The target was bL17, a protein of the large ribosomal subunit of Shewanella loihica. Its binding site centred on exposed β-strands, flanked by a basic helix and an acidic C-terminal stretch.

Target sequence: MRHRKSGRQLNRNSSHRQAMFRNMASSLVRHEVIKTTVAKAKELRRVVEPLITLAKSDSVANRRLAFARTRDAEVVGKLFNELGPRYQERPGGYTRILKCGLRTGDKAPMAYIELVGRPEAAEAVEEAAE

Starting nanobody: QVQLVESGGGLVQAGGSLRLSCAASGLTFDILLMAWFRRAPGKEREFVAAIILRVNDAYYADSVKGRFTISRDHAKNTVSLQMNSLRPEDTAVYYCAAVTNAYEMSPDDESTYNYWGQGTRVTVSA

The two are predicted to dock like this:
Amino acid sequence: MRHRKSGRQLNRNSSHRQAMFRNMASSLVRHEVIKTTVAKAKELRRVVEPLITLAKSDSVANRRLAFARTRDAEVVGKLFNELGPRYQERPGGYTRILKCGLRTGDKAPMAYIELVGRPEAAEAVEEAAE
Amino acid sequence: QVQLVESGGGLVQAGGSLRLSCAASGLTFDILLMAWFRRAPGKEREFVAAIILRVNDAYYADSVKGRFTISRDHAKNTVSLQMNSLRPEDTAVYYCAAVTNAYEMSPDDESTYNYWGQGTRVTVSA
Repeated sequence: MRHRKSGRQLNRNSSHRQAMFRNMASSLVRHEVIKTTVAKAKELRRVVEPLITLAKSDSVANRRLAFARTRDAEVVGKLFNELGPRYQERPGGYTRILKCGLRTGDKAPMAYIELVGRPEAAEAVEEAAE
Repeated sequence: QVQLVESGGGLVQAGGSLRLSCAASGLTFDILLMAWFRRAPGKEREFVAAIILRVNDAYYADSVKGRFTISRDHAKNTVSLQMNSLRPEDTAVYYCAAVTNAYEMSPDDESTYNYWGQGTRVTVSA
């Protein structure tokens, strides 16, 4: 029977998983679209969206926190200089997942995950219609 | 509010080709995914092809792979379905579909799409 210290087991597993998702989060911020498994895309959303929320309040403290989570100064720069301002008016939901079939070989379900929020010319027209 | 208009349907002999077009109007520029579905007489509507516009990546039903090609026209908000080597079983009403402002999308799932065209009829004679 595992004792009440299941947090130690989860912590060790979390460290390896967290490093993988840290690298994936950096890739998503840099490229704004990546292809991965559906399962990883859903988990990556949970990592990246809080970083973007953090970036909406630009401060030295918040930049340091983002660096602690990403370990990548270029990603921190893009988060605060580009993504924070881009999503300032959006309360959440900065990513979307597009399922795109099965990977050859192991048949893993694949998806693109991408950042939302490109300026919409249709937005201007649709808002005027409303 | 996106309106989809299909064109290019008609009568063609088996082995022939047709090119369907779908033009989106309503002045939206954030269409995420566009697709073709078809309904043959007496059957349920089925997936044919889809294109993920941001990455220009296409997805096909197994029954049309190698024969049909979906592509984005450089003219804005228009996609085409090039249908080659047509067979009588390709006879159906072909529908264009699109989705905007979604957070999860599956190209081959009919429920993904929130805009639909009226359909264009394709008849392939033996």

All structures and binding changes were computed, not measured. Residues are numbered sequentially along each chain, not by an antibody scheme.

## Mutant 1: L32V/Y103D

Binder L32, in CDR1, rested against target R96. Binder Y103, in CDR3, hydrogen-bonded to target R45 and R90 and paired backbones with I97. With these replacements, predicted affinity stayed about level, so the starting design remained the running best. The valine reached target L98 and the aspartate formed a salt bridge with R45, but the pose shifted and broke a bridge to target E114, perhaps cancelling the gains.

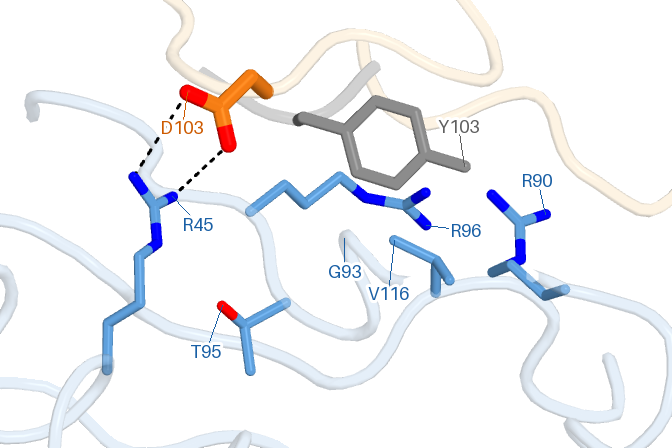
Y103D is shown with the old side chain gray, the new one orange, and target residues including R45 and R90 blue. Each close-up shows one of several predicted models, with close polar atoms joined by dashes; a bond that most other predictions lack is treated as absent in the text.

## Mutant 2: D30R/Y103D

Y103D was paired with a replacement at CDR1's D30, which grazed target R96. Against the running best, the modelled hold was slightly looser. The arginine bonded to target E123's backbone, but in the shifted pose the aspartate missed target R45, possibly leaving the tyrosine's lost contacts uncompensated.

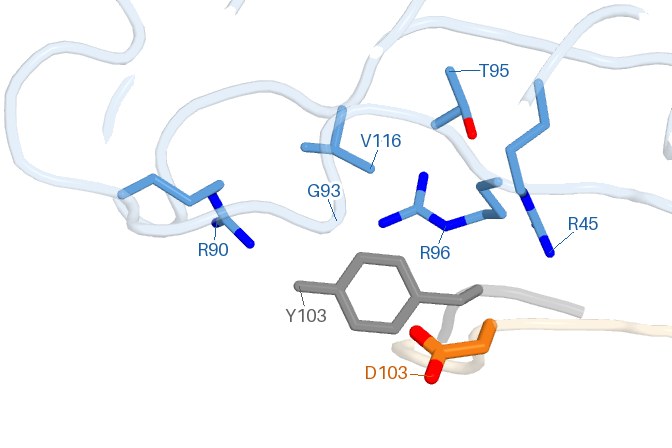
Y103D is shown beside target R45, R90 and V116.

## Mutant 3: D30E/R54I/Y103R/S106D

Besides binder D30 and Y103, this changed CDR2's R54, salt-bridged to target E114, and CDR3's S106, which brushed target K99. The mutant was predicted to bind about as well and was set aside. New salt bridges to target E49 and K99 may have been offset by like charges placed near target R45 and E114.

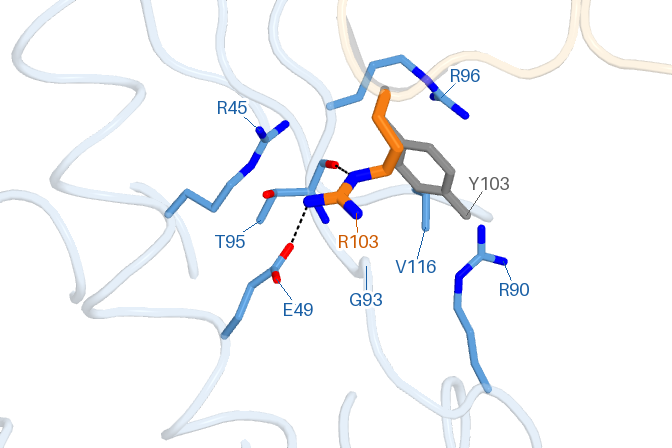
Y103R is shown with target R45, E49 and T95.

## Mutant 4: Y103D/P107I

Here Y103D accompanied a replacement at CDR3's P107, which lay against target K99. Predicted affinity increased, making this the running best. Binder D103 bridged to target R45, while I107 touched target C100 and formed a backbone hydrogen bond with K99. Unlike proline, isoleucine has a backbone NH to donate, so extended strand pairing plausibly helped, although P107I was never tested alone.

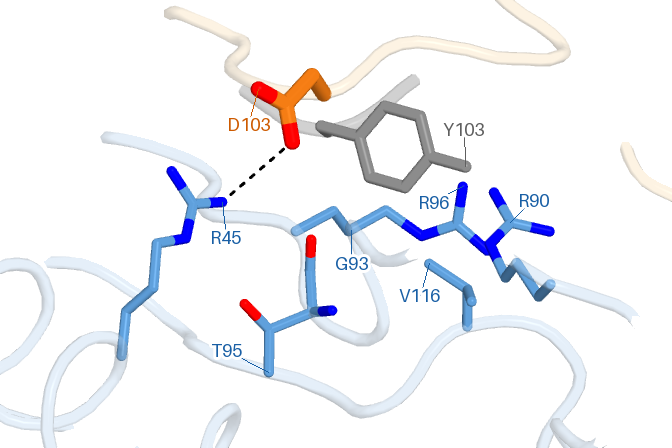
Y103D is shown among target R45, R90 and R96.

## Mutant 5: D57F/I107Y

CDR2's D57 hydrogen-bonded to target Y112, and binder I107 sat against target C100. The computed hold was far looser than the running best's. No reliable pose emerged, so crowding by the two aromatic rings is only a guess.

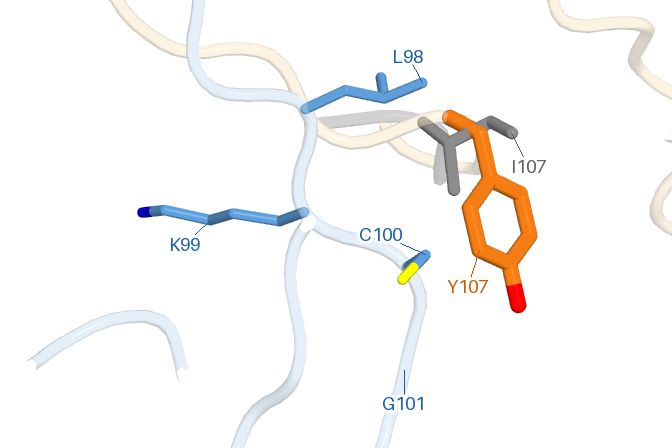
I107Y is shown near target K99 and C100.

## Mutant 6: R54K/S106V

Binder R54 now lay near the like-charged target R118, while binder S106 skimmed target L98 and K99. These replacements were expected to leave the nanobody less able to bind. The lysine reached target E120 and the valine met K99, gains that do not explain the decline.

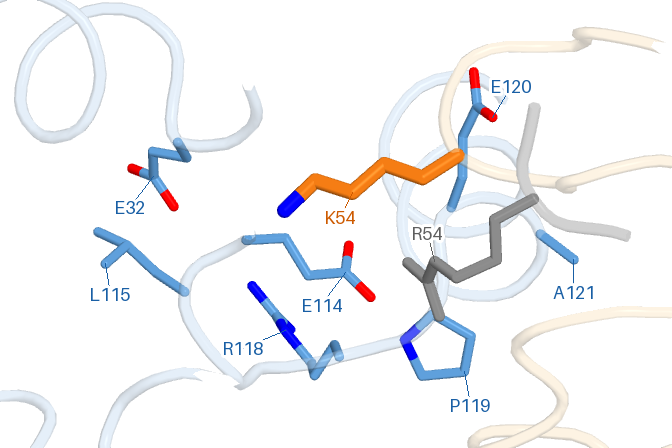
R54K is shown with target E114, R118 and E120.

## Mutant 7: L32D/V55R/Y59F/M105L

Binder L32 and CDR3's M105 both touched target R96, with the methionine also covering L98. CDR2's V55 and Y59 leaned on target Y112. Predicted affinity fell sharply, and the binder could not be placed with confidence. Putting charges at two hydrophobic contacts may have contributed, since burying a charge strips away its water.

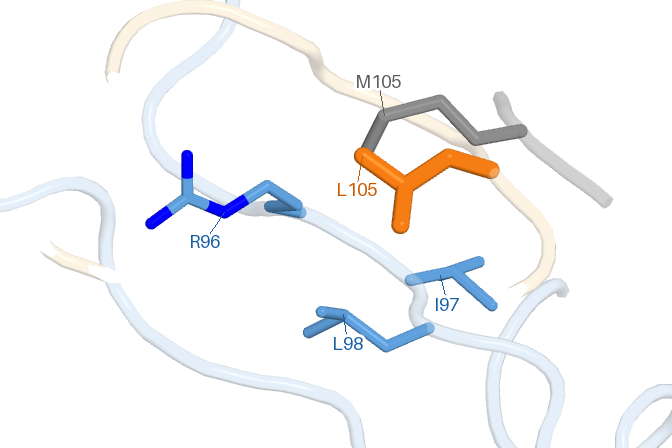
M105L is shown against target R96, I97 and L98.

## Mutant 8: N101Y/S106Y

CDR3's N101 and S106 made only glancing contact around target R96 and K99. Judged against the running best, the modelled grip was looser. Both tyrosines found packing partners, but the pose moved and binder I107 lost its backbone bond to target K99. The added bulk apparently displaced more useful contacts, including two in CDR2.

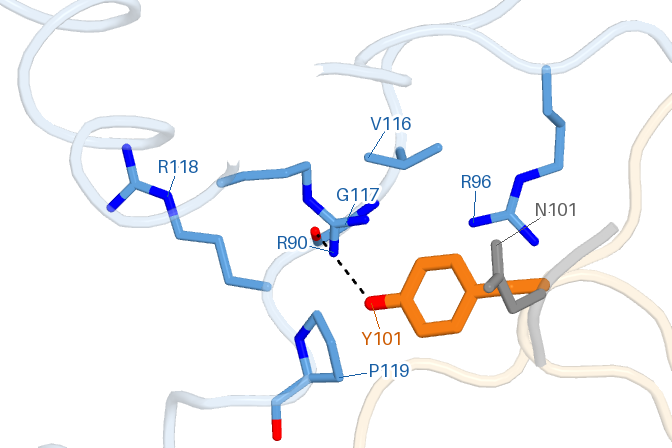
N101Y is shown near target R96, V116 and P119, with the old binder laid onto the new pose.

## Mutant 9: L32I/R54I

Binder L32 contacted target R96, and binder R54 sat close to target R118. The mutant was predicted to bind less well. Binder I32 kept its contact, while I54 removed the charge repulsion and settled against target V33, E114 and R118. The contacts offer no clear reason for the loss.

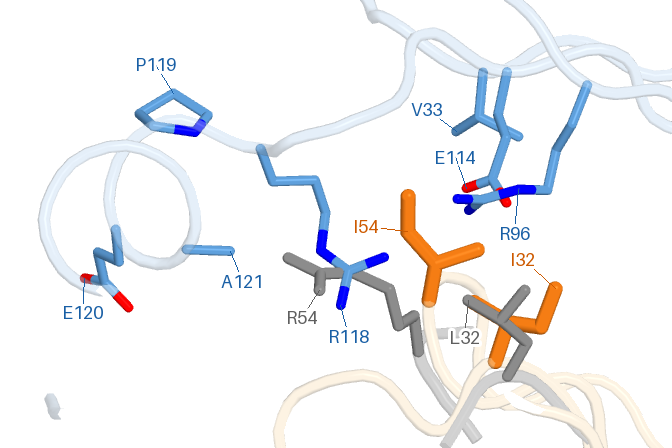
R54I and L32I are shown with target V33, R96 and E114.

## Mutant 10: L33F/D57Y/Y59V/M105W

CDR1's L33 joined binder M105 on target L98, while binder D57 and Y59 hydrogen-bonded to target Y112 and K35, respectively. With all four replaced, computed affinity dropped steeply. There was no trustworthy pose to inspect, but two large rings may have overfilled the space around target L98.

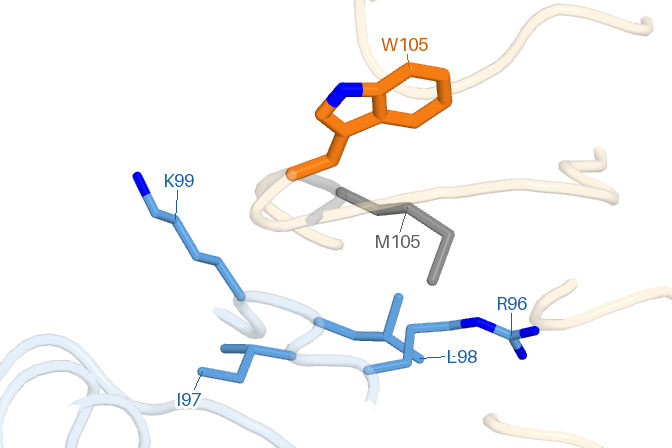
M105W is shown beside target R96, L98 and K99.

## Mutant 11: L32V/L33V

The binder's neighbouring leucines rested on target R96 and L98, respectively. The predicted hold was far firmer, and this mutant became the running best. Both valines touched target L98, and binder A102 and D103 regained backbone hydrogen bonds to target R96 and R45. The shorter side chains may together have let CDR3 seat more closely.

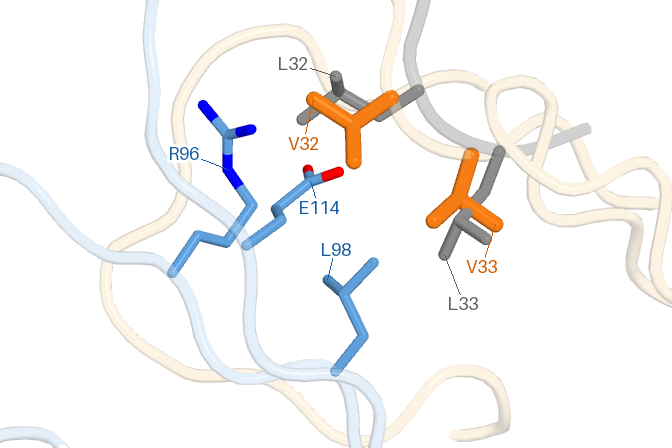
L32V and L33V are shown with target R96, L98 and E114.

## Mutant 12: V32I/D103R

Binder V32 touched target R96 and L98, and binder D103 bridged to target R45. The mutant was expected to be about as able to bind, leaving the running best unchanged. Isoleucine kept the packing, and arginine bridged to target E49 instead. Backbone pairing with target I97 persisted, which probably explains why either charge was tolerated.

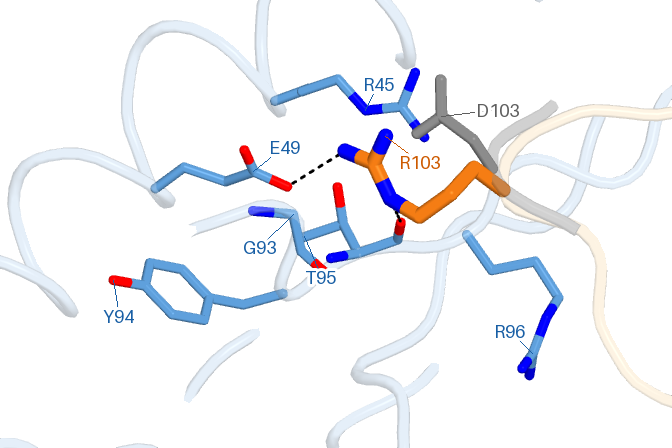
D103R is shown near target R45, E49 and G93.

## Mutant 13: V32W/A102E/E104Q/S106Y

Binder V32 and A102 contacted target R96, and binder S106 grazed target K99. CDR3's E104 formed salt bridges with target K42, R45 and K99. With these replacements, predicted affinity decreased greatly. Neutral glutamine lost those bridges, binder E102 lost the backbone bond to target R96, and the tryptophan spread over target L98 as binder V33 left it. Lost charge pairing and crowding are both plausible causes.

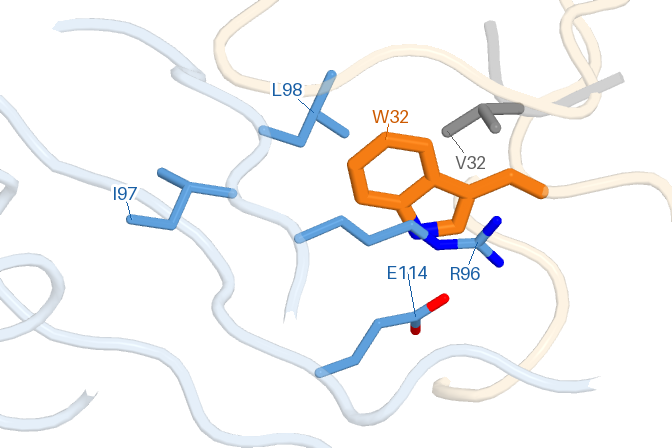
V32W is shown against target R96, L98 and E114.

## Mutant 14: D30R/M34T/A102V/T112A

Binder A102 bonded through its backbone to target R96, whereas CDR1's D30 and M34 and CDR3's T112 had no lasting target contact. The modelled hold was firmer, making this the running best. Binder R30 bridged to target E120 and V102 added packing against target R96, while binder T34 and A112 stayed off the interface. Either new contact could have helped, though neither was isolated, and D30R had also appeared in the slightly poorer mutant 2.

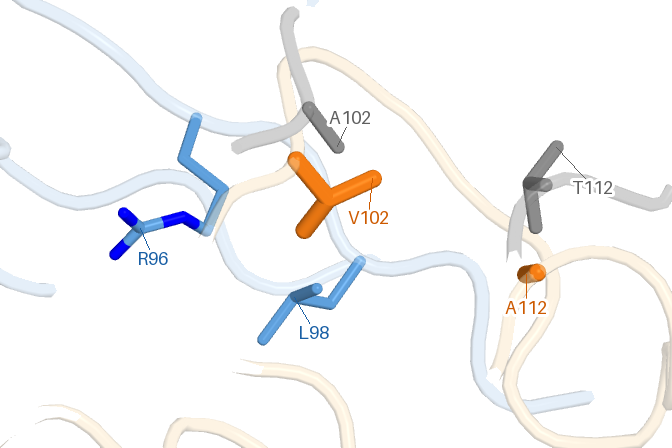
A102V and T112A are shown with target R96 and L98.

## What the predictions favored

The overall best was mutant 14, carrying D30R/L32V/L33V/M34T/A102V/Y103D/P107I/T112A. It was predicted to bind far better than the starting nanobody.

Final sequence: QVQLVESGGGLVQAGGSLRLSCAASGLTFRIVVTAWFRRAPGKEREFVAAIILRVNDAYYADSVKGRFTISRDHAKNTVSLQMNSLRPEDTAVYYCAAVTNVDEMSIDDESAYNYWGQGTRVTVSA

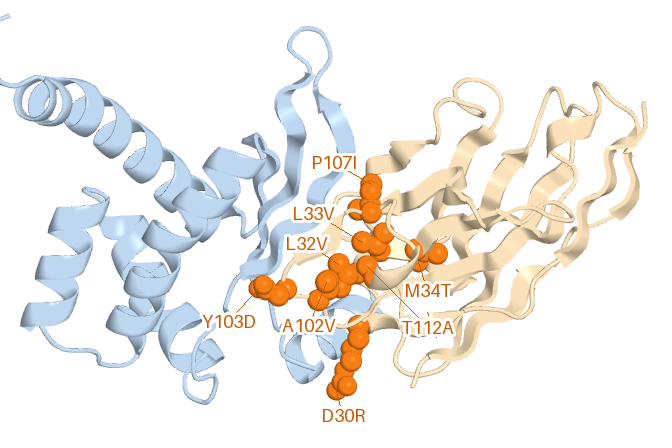
The final complex is shown with the target pale blue, the binder pale orange, and side chains differing from the start as orange spheres.

The predictions favored a CDR3 that paired its backbone with target I97 and K99 through binder positions 103, 105 and 107. Position 103 accepted either charge, while the best designs kept methionine at 105, isoleucine at 107, and an acidic E104 facing target K42, R45 and K99.

Around target R96 and L98, they favored compact hydrophobic side chains at binder positions 32, 33 and 102, with binder R30 reaching target E120 at the edge. CDR2 fared best unchanged: I52 and V55 supplied packing, R54 paired with target E32 and E114, and D57 and Y59 bonded to target Y112 and K35.

Although the evidence came from combined replacements, the predictions argued against neutralizing binder E104, putting charges at hydrophobic contacts, or adding bulky aromatic rings along the target's strands.